A surface rich in carboxylates poses a chemical problem for an antibody: acidic groups give up their water reluctantly, and those that become buried need hydrogen bond donors or positive charges in its place. The site considered here, on a Clr5 domain-containing protein from Dactylonectria estremocensis, was largely helical and mixed such acids with serines and exposed hydrophobic side chains. Nothing was tested at the bench, so all structures and effects on binding are a model's predictions.

The target sequence: MPRPVINISHLRQEITILYEDELTIQSIIESLSSDYGIGIGRSTLYRNLKEWGLSRQVKTTTSPALRDRIKQMFFQDCLKDKLILRRLQDEGYTISIAGLRKIRKEHGMFRR

The starting antibody Fv: VH: EVQLQQSGPELVKPGASVKVSCKASGYTFKYGRLYWVKQNHGESLEWIAYINLEPGKAFYNQKFQGKATVTLDKSSSTAFMHLNSLTSEDSAVYYCARFTLLGSFWGQGTLVTVSA VL: QAVVTQESALTTSPGETVTLTCRSSTGAAMAVFLVNWVQEKPDHLFSGLIGVPNNRAPGVPARFSGSLTGDKAVLTITGAQTEDEAIYFCALRYGRNLVFGGGTKLTVL

Predicted starting complex, target first:
Amino acid sequence: MPRPVINISHLRQEITILYEDELTIQSIIESLSSDYGIGIGRSTLYRNLKEWGLSRQVKTTTSPALRDRIKQMFFQDCLKDKLILRRLQDEGYTISIAGLRKIRKEHGMFRR
Amino acid sequence: EVQLQQSGPELVKPGASVKVSCKASGYTFKYGRLYWVKQNHGESLEWIAYINLEPGKAFYNQKFQGKATVTLDKSSSTAFMHLNSLTSEDSAVYYCARFTLLGSFWGQGTLVTVSA
Amino acid sequence: QAVVTQESALTTSPGETVTLTCRSSTGAAMAVFLVNWVQEKPDHLFSGLIGVPNNRAPGVPARFSGSLTGDKAVLTITGAQTEDEAIYFCALRYGRNLVFGGGTKLTVL
């Protein structure tokens, strides 16, 4: 049976302003908790932002900035792919796990 | 309990600047908005600006753009409002305030008097 | 620009129930706002009372309650006391804006 989708459409205006104020996904979640007492998951917020046309998809093309960000998280922060993906999505990138792994492979990002 | 403690009253000359502080305690000073509010002599209230505590960027009521500058010092849990080029029309009580679903929390106010 | 309208003054007696109202000039349903009720006592002492719709701030007596009805926010004081004599503001947050009503001066005689 499909699970109920949490409806936050009544907060669309506030969330839009927080997004336009350049808060990260995590900061929006925490601000909603702090000011509105609302607990919401990342996937629910991300889905609503996409539905409202507020995705930061422009950051997903093959830019040097995306590659450098992945290199930093992979080598300096030593994060696994799932965590790298989550942080990129919090920063507004639209990228799949397969896309992340492709970029790592193409740029020789390997760790022993 | 949430407390917002503001700096003391200011008596200044026209053309001067003033910096009002607002120190927070009783909650984590990390997320949400903090507003600055002006109470005019006729007792009307106007918002001046707010700052999102993370990432620390301020946004202004158009009426106060160029007049007010809002900043944070996260290490001291303190927000600041700087008012420049003061005139008699800037004489007022200024508040910091936080508005939540659990109500609002106000500083005690800072009286600014601009006198020739 | 939206204007927020409140009664300018109301008079009540100790023990009576009094209601204060708050409305946006746009006619928008009050539920679209983050609405707060605020009490001002002499001299310029502001205290939050109610967050939307009926969340009392810490220490606020149970005689204060809030509700939303269409385009109105309502503050109810059930069994008013002489210490409730004050000016009451509603504050409406919408997007980046925070708009205050003109305040209702409540006299308790």

Residues are numbered sequentially along each chain, not by an antibody convention. Antibody residues carry the label VH or VL, and unlabelled residues belong to the target. Each mutant was built on and compared with the template, the best design up to that point, which at first was the starting Fv.

VH Y50G removed a CDR-H2 tyrosine that hydrogen bonded to Asp21. The mutant came out far behind in the prediction. No reliable pose emerged, so its contacts could not be read, but glycine probably left the carboxylate short of a donor and opened a cavity where the ring had been.

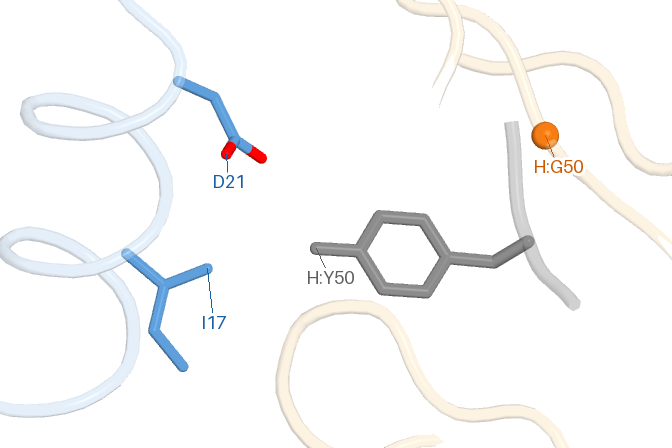
VH Y50G near the target's Ile17 and Asp21, with the old side chain in gray, the new one in orange and target residues in blue. Dashes in these pictures mark polar contacts in a single prediction; the text counts only contacts that most of the models share.

VH Y31K replaced a CDR-H1 ring that lay against Ser27 and Glu30. Predicted binding was weaker, and the complex could not be modelled with confidence. Lysine might seem a natural partner for Glu30, but a flexible chain may have been a poor substitute for a flat packing surface.

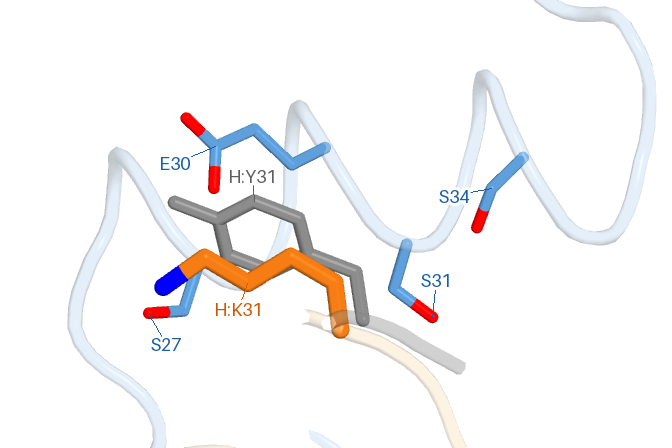
VH Y31K with the target's Ser27, Glu30, Ser31 and Ser34.

VH N52H + VH L101M changed two loops. VH Asn52 had hydrogen bonded to Asp21 and touched Leu23, while VH Leu101, in CDR-H3, had packed on Tyr36 and shared a backbone hydrogen bond with Asp35. The pair was favored by the calculation and became the template. VH His52 kept the asparagine's contacts and added packing on Asp21. VH Met101 lacked the backbone bond in this model but reached Leu11 as well as Tyr36. Elsewhere, VH Lys57 gained a salt bridge with Glu22 and VL Arg93 lost one with Asp35. Fuller packing may have helped, though neither mutation could be credited separately.

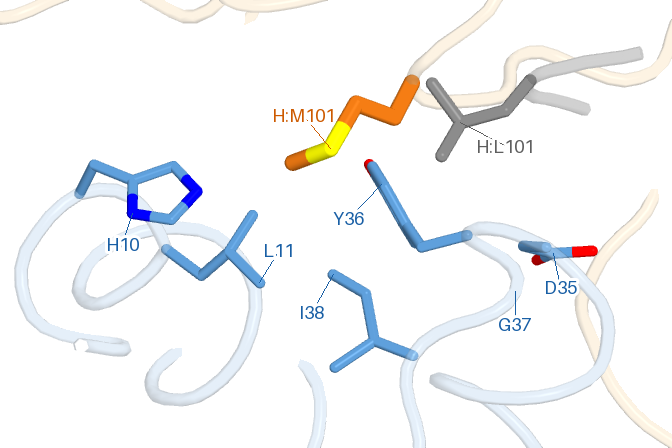
VH L101M with the target's His10, Leu11, Asp35, Tyr36, Gly37 and Ile38.

VH Y31H altered the tyrosine that now packed on Glu30 and made a backbone hydrogen bond with Ser34. It was predicted to be neutral, and the template stayed. Histidine preserved both interactions. Together with the lysine result, this suggested that a flat ring mattered more here than the tyrosine hydroxyl.

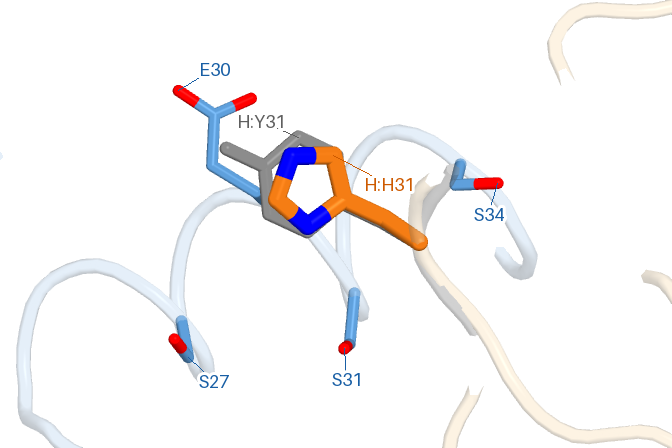
VH Y31H with the target's Ser27, Glu30, Ser31 and Ser34.

In VH R33Y + VH P55L + VL G95N, the original VH Arg33 had formed a salt bridge with Glu14 and a backbone hydrogen bond with Asp35. VH Pro55 had rested on Leu23, and VL Gly95 had only grazed Ile17. The combination was computed to be strongly unfavorable, and it gave no dependable pose. Removing a positive charge from among the acids was a plausible cause, but so was altering a proline or glycine that shaped a loop.

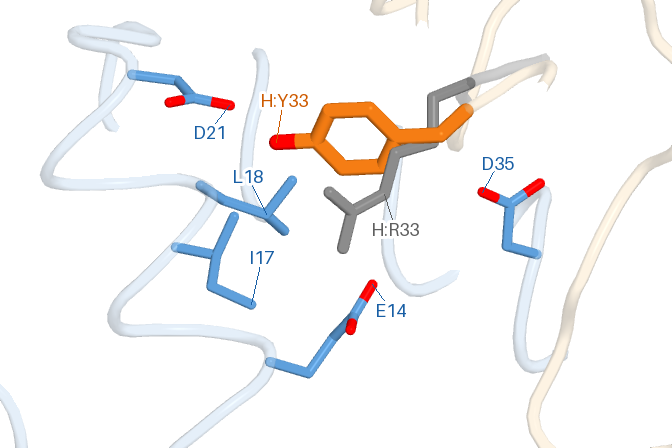
VH R33Y, with the mutant laid onto the template's pose, near the target's Glu14, Ile17, Leu18, Asp21 and Asp35.

VH H52Y + VH E54R + VH T100I replaced the histidine that engaged Asp21 and Leu23, a glutamate at the fringe of Leu23 and Ser27, and a threonine packed on Asp35. This mutant came out behind in the prediction. Locally it looked attractive: VH Tyr52 kept the histidine's contacts and reached Leu18, VH Arg54 paired with Glu30, and VH Ile100 still met Asp35. However, the backbone bonds from VH Tyr31 to Ser34 and VH Arg33 to Asp35 disappeared, as did the salt bridge of VH Lys57. The larger side chains may have gained their contacts by unseating neighboring ones.

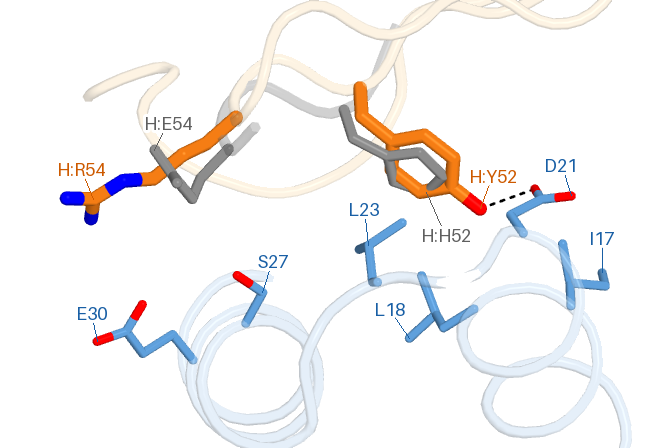
VH H52Y + VH E54R with the target's Ile17, Leu18, Asp21, Leu23, Ser27 and Glu30.

VH E54D shortened that same glutamate, which had scarcely reached Leu23 and Ser27. Predicted binding was stronger, and the mutant took over as template. VH Asp54 hydrogen bonded to Ser27, probably because the shorter chain held its carboxylate at a suitable distance with less freedom to move. Even on an acidic target, an acid could find a place opposite a neutral donor.

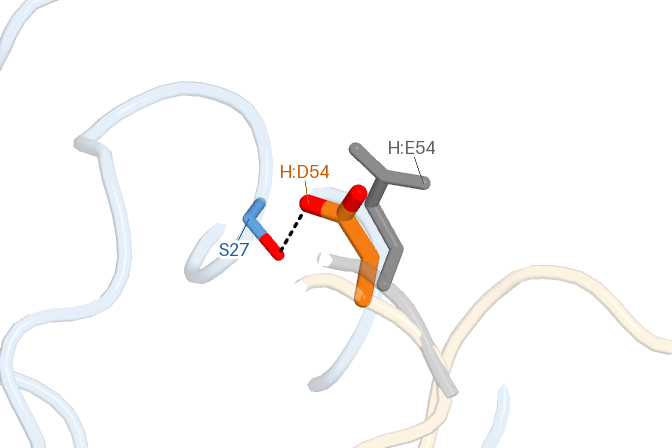
VH E54D with the target's Ser27.

VH P55G removed the proline ring from its seat on Leu23. The mutation was predicted to be deleterious. Glycine made no lasting contact with the target, and the backbone bond between VH Arg33 and Asp35 was lost. Proline likely supplied both a small hydrophobic surface and stiffness in CDR-H2.

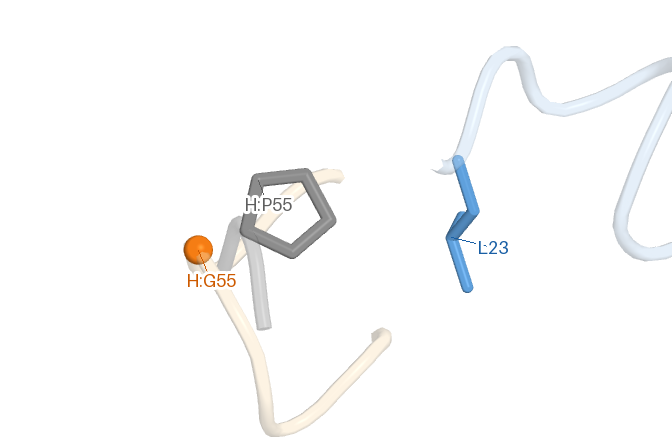
VH P55G with the target's Leu23.

VL Y94R exchanged a CDR-L3 tyrosine that leaned on Gln13. The calculation disfavored it. The arginine hydrogen bonded to Gln13, and VL Arg93 regained its salt bridge with Asp35, but Ser34 lost its hydrogen bonds with VH Tyr31 and VH Arg98. Gains on the VL side seemed to have come at a greater cost to VH.

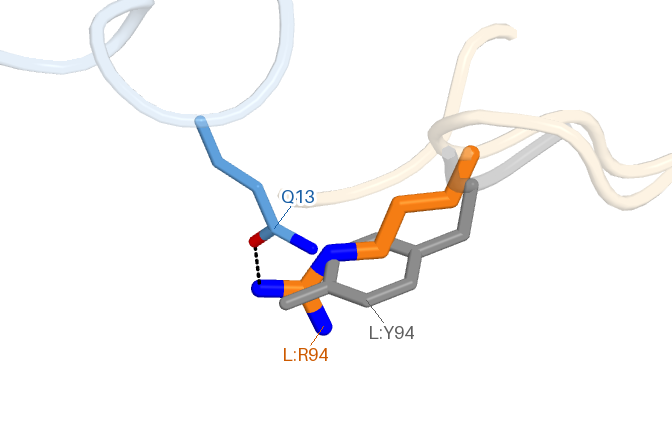
VL Y94R, with the template laid onto the mutant's pose, near the target's Gln13.

VH F59H + VL G95N changed a phenylalanine packed on Asp21 and a glycine that brushed Gln13 and Ile17. Predicted binding weakened. VH His59 kept the packing and added a hydrogen bond to Asp21, and VL Asn95 packed on Ile17, while VH Lys57 lost Glu22. These contacts did not clearly explain the result. Asp21 may already have had enough donors, or CDR-L3 may have needed its glycine, but neither mutation was tested alone.

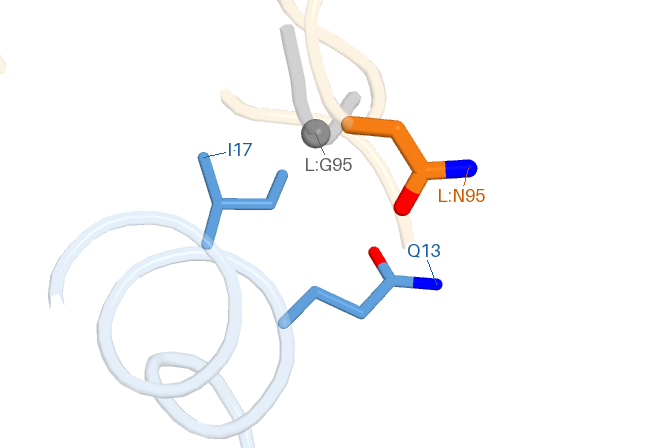
VL G95N with the target's Gln13 and Ile17.

VL P53M replaced a CDR-L2 proline that had no consistent contact with the target. The mutant came out ahead in the prediction and became the template. Methionine packed on Asn7 and His10, with no accompanying losses. Its long, adaptable side chain probably extended the interface onto unused surface near the target's N-terminus.

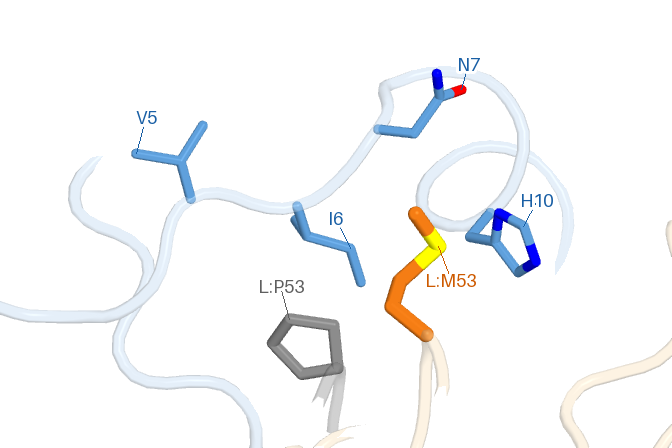
VL P53M with the target's Val5, Ile6, Asn7 and His10.

VL V32E put an acid in place of a CDR-L1 valine that just reached Gln13. Predicted binding was essentially unchanged, and the template was kept. The new residue made a backbone hydrogen bond with Gln13, while VL Leu34 lost contact with His10. The position appeared to ask little of its side chain.

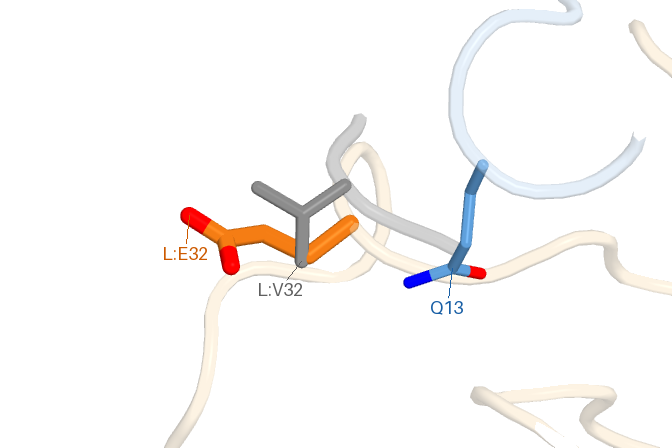
VL V32E with the target's Gln13.

VH R33K + VH M101Q + VL A31T came next. VH Arg33 had been engaging Glu14 and Asp35, VH Met101 had packed on Tyr36 with the backbone bond to Asp35 back in place, and VL Ala31 had lightly touched His10. The combination was computed to be favorable and was adopted as the template. Lysine and glutamine reproduced their predecessors' contacts, VL Thr31 made no persistent contact, and VL Leu34 moved off His10. The contacts therefore left the gain unexplained, and it could not be assigned to any one mutation.

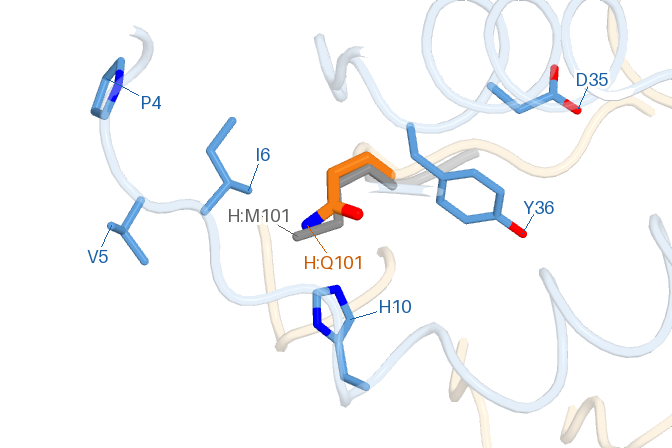
VH M101Q with the target's Pro4, Val5, Ile6, His10, Asp35 and Tyr36.

VL Y94Q returned to the tyrosine lying against Gln13. The change was predicted to be neutral and was not carried forward. Glutamine made only glancing contact with Gln13, so the ring's packing was apparently dispensable. The earlier arginine had more likely suffered from its own charge or length than from the loss of tyrosine.

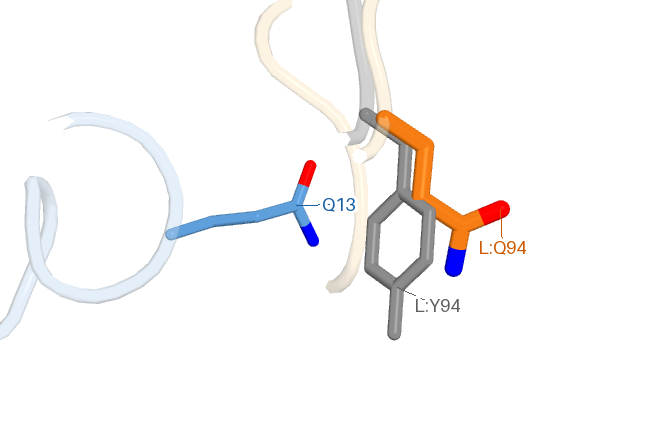
VL Y94Q with the target's Gln13.

VH G32S added a side chain to a CDR-H1 glycine whose backbone hydrogen bonded to Ser31. It was disfavored by the calculation. The serine bonded to Ser34 and Asp35 instead, and VH Asp54 lost a backbone bond with Ser27. Even this small addition may have disturbed the close approach of the VH loops to the helix.

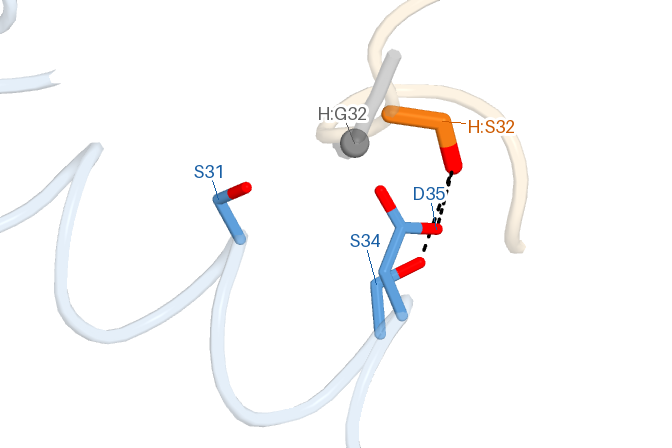
VH G32S with the target's Ser31, Ser34 and Asp35.

The best design overall was thus the last template, which differed from the start by VH R33K + VH N52H + VH E54D + VH L101Q and VL A31T + VL P53M. It came out far ahead of the starting Fv in the prediction, with a confidently modelled interface.

Its sequence: VH: EVQLQQSGPELVKPGASVKVSCKASGYTFKYGKLYWVKQNHGESLEWIAYIHLDPGKAFYNQKFQGKATVTLDKSSSTAFMHLNSLTSEDSAVYYCARFTQLGSFWGQGTLVTVSA VL: QAVVTQESALTTSPGETVTLTCRSSTGAAMTVFLVNWVQEKPDHLFSGLIGVMNNRAPGVPARFSGSLTGDKAVLTITGAQTEDEAIYFCALRYGRNLVFGGGTKLTVL

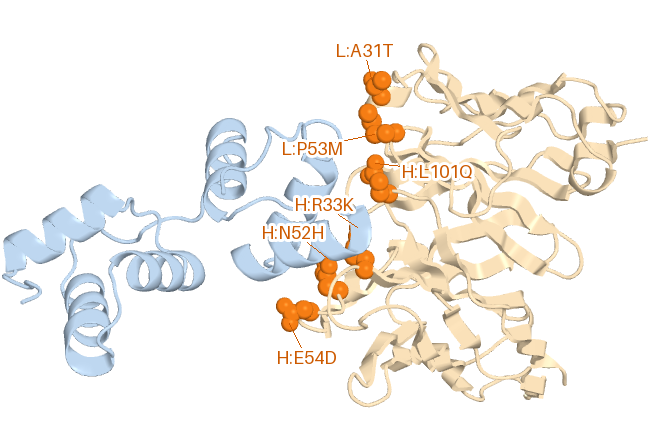
The whole final complex, with the target in pale blue, the antibody in pale orange and side chains that differ from the start as orange spheres.

Overall, the predictions favored a binder that met the target's acids with donors and positive charge. Asp21 was held by VH Tyr50, VH His52 and VL Arg96, with VH Phe59 packed alongside. Glu14 paired with VH Lys33, and VH Arg98 engaged both Asp35 and Ser34. Backbone hydrogen bonds from VH positions 31, 32, 33 and 101 ran along Ser31, Ser34 and Asp35. Around this core, the calculations favored a flat ring at VH 31, glycine at VH 32, a short acid at VH 54 facing Ser27, proline at VH 55 on Leu23, and a long nonpolar side chain at VL 53 reaching His10. VH 101 packed on Tyr36 whether it was leucine, methionine or glutamine, and VL 32 and VL 94 had some latitude. The predictions argued against stripping VH Tyr50 or VH Pro55 down to glycine, against placing lysine at VH 31 or arginine at VL 94 merely because the target was acidic, and against new side-chain contacts that came at the expense of the backbone hydrogen bonds along the helix.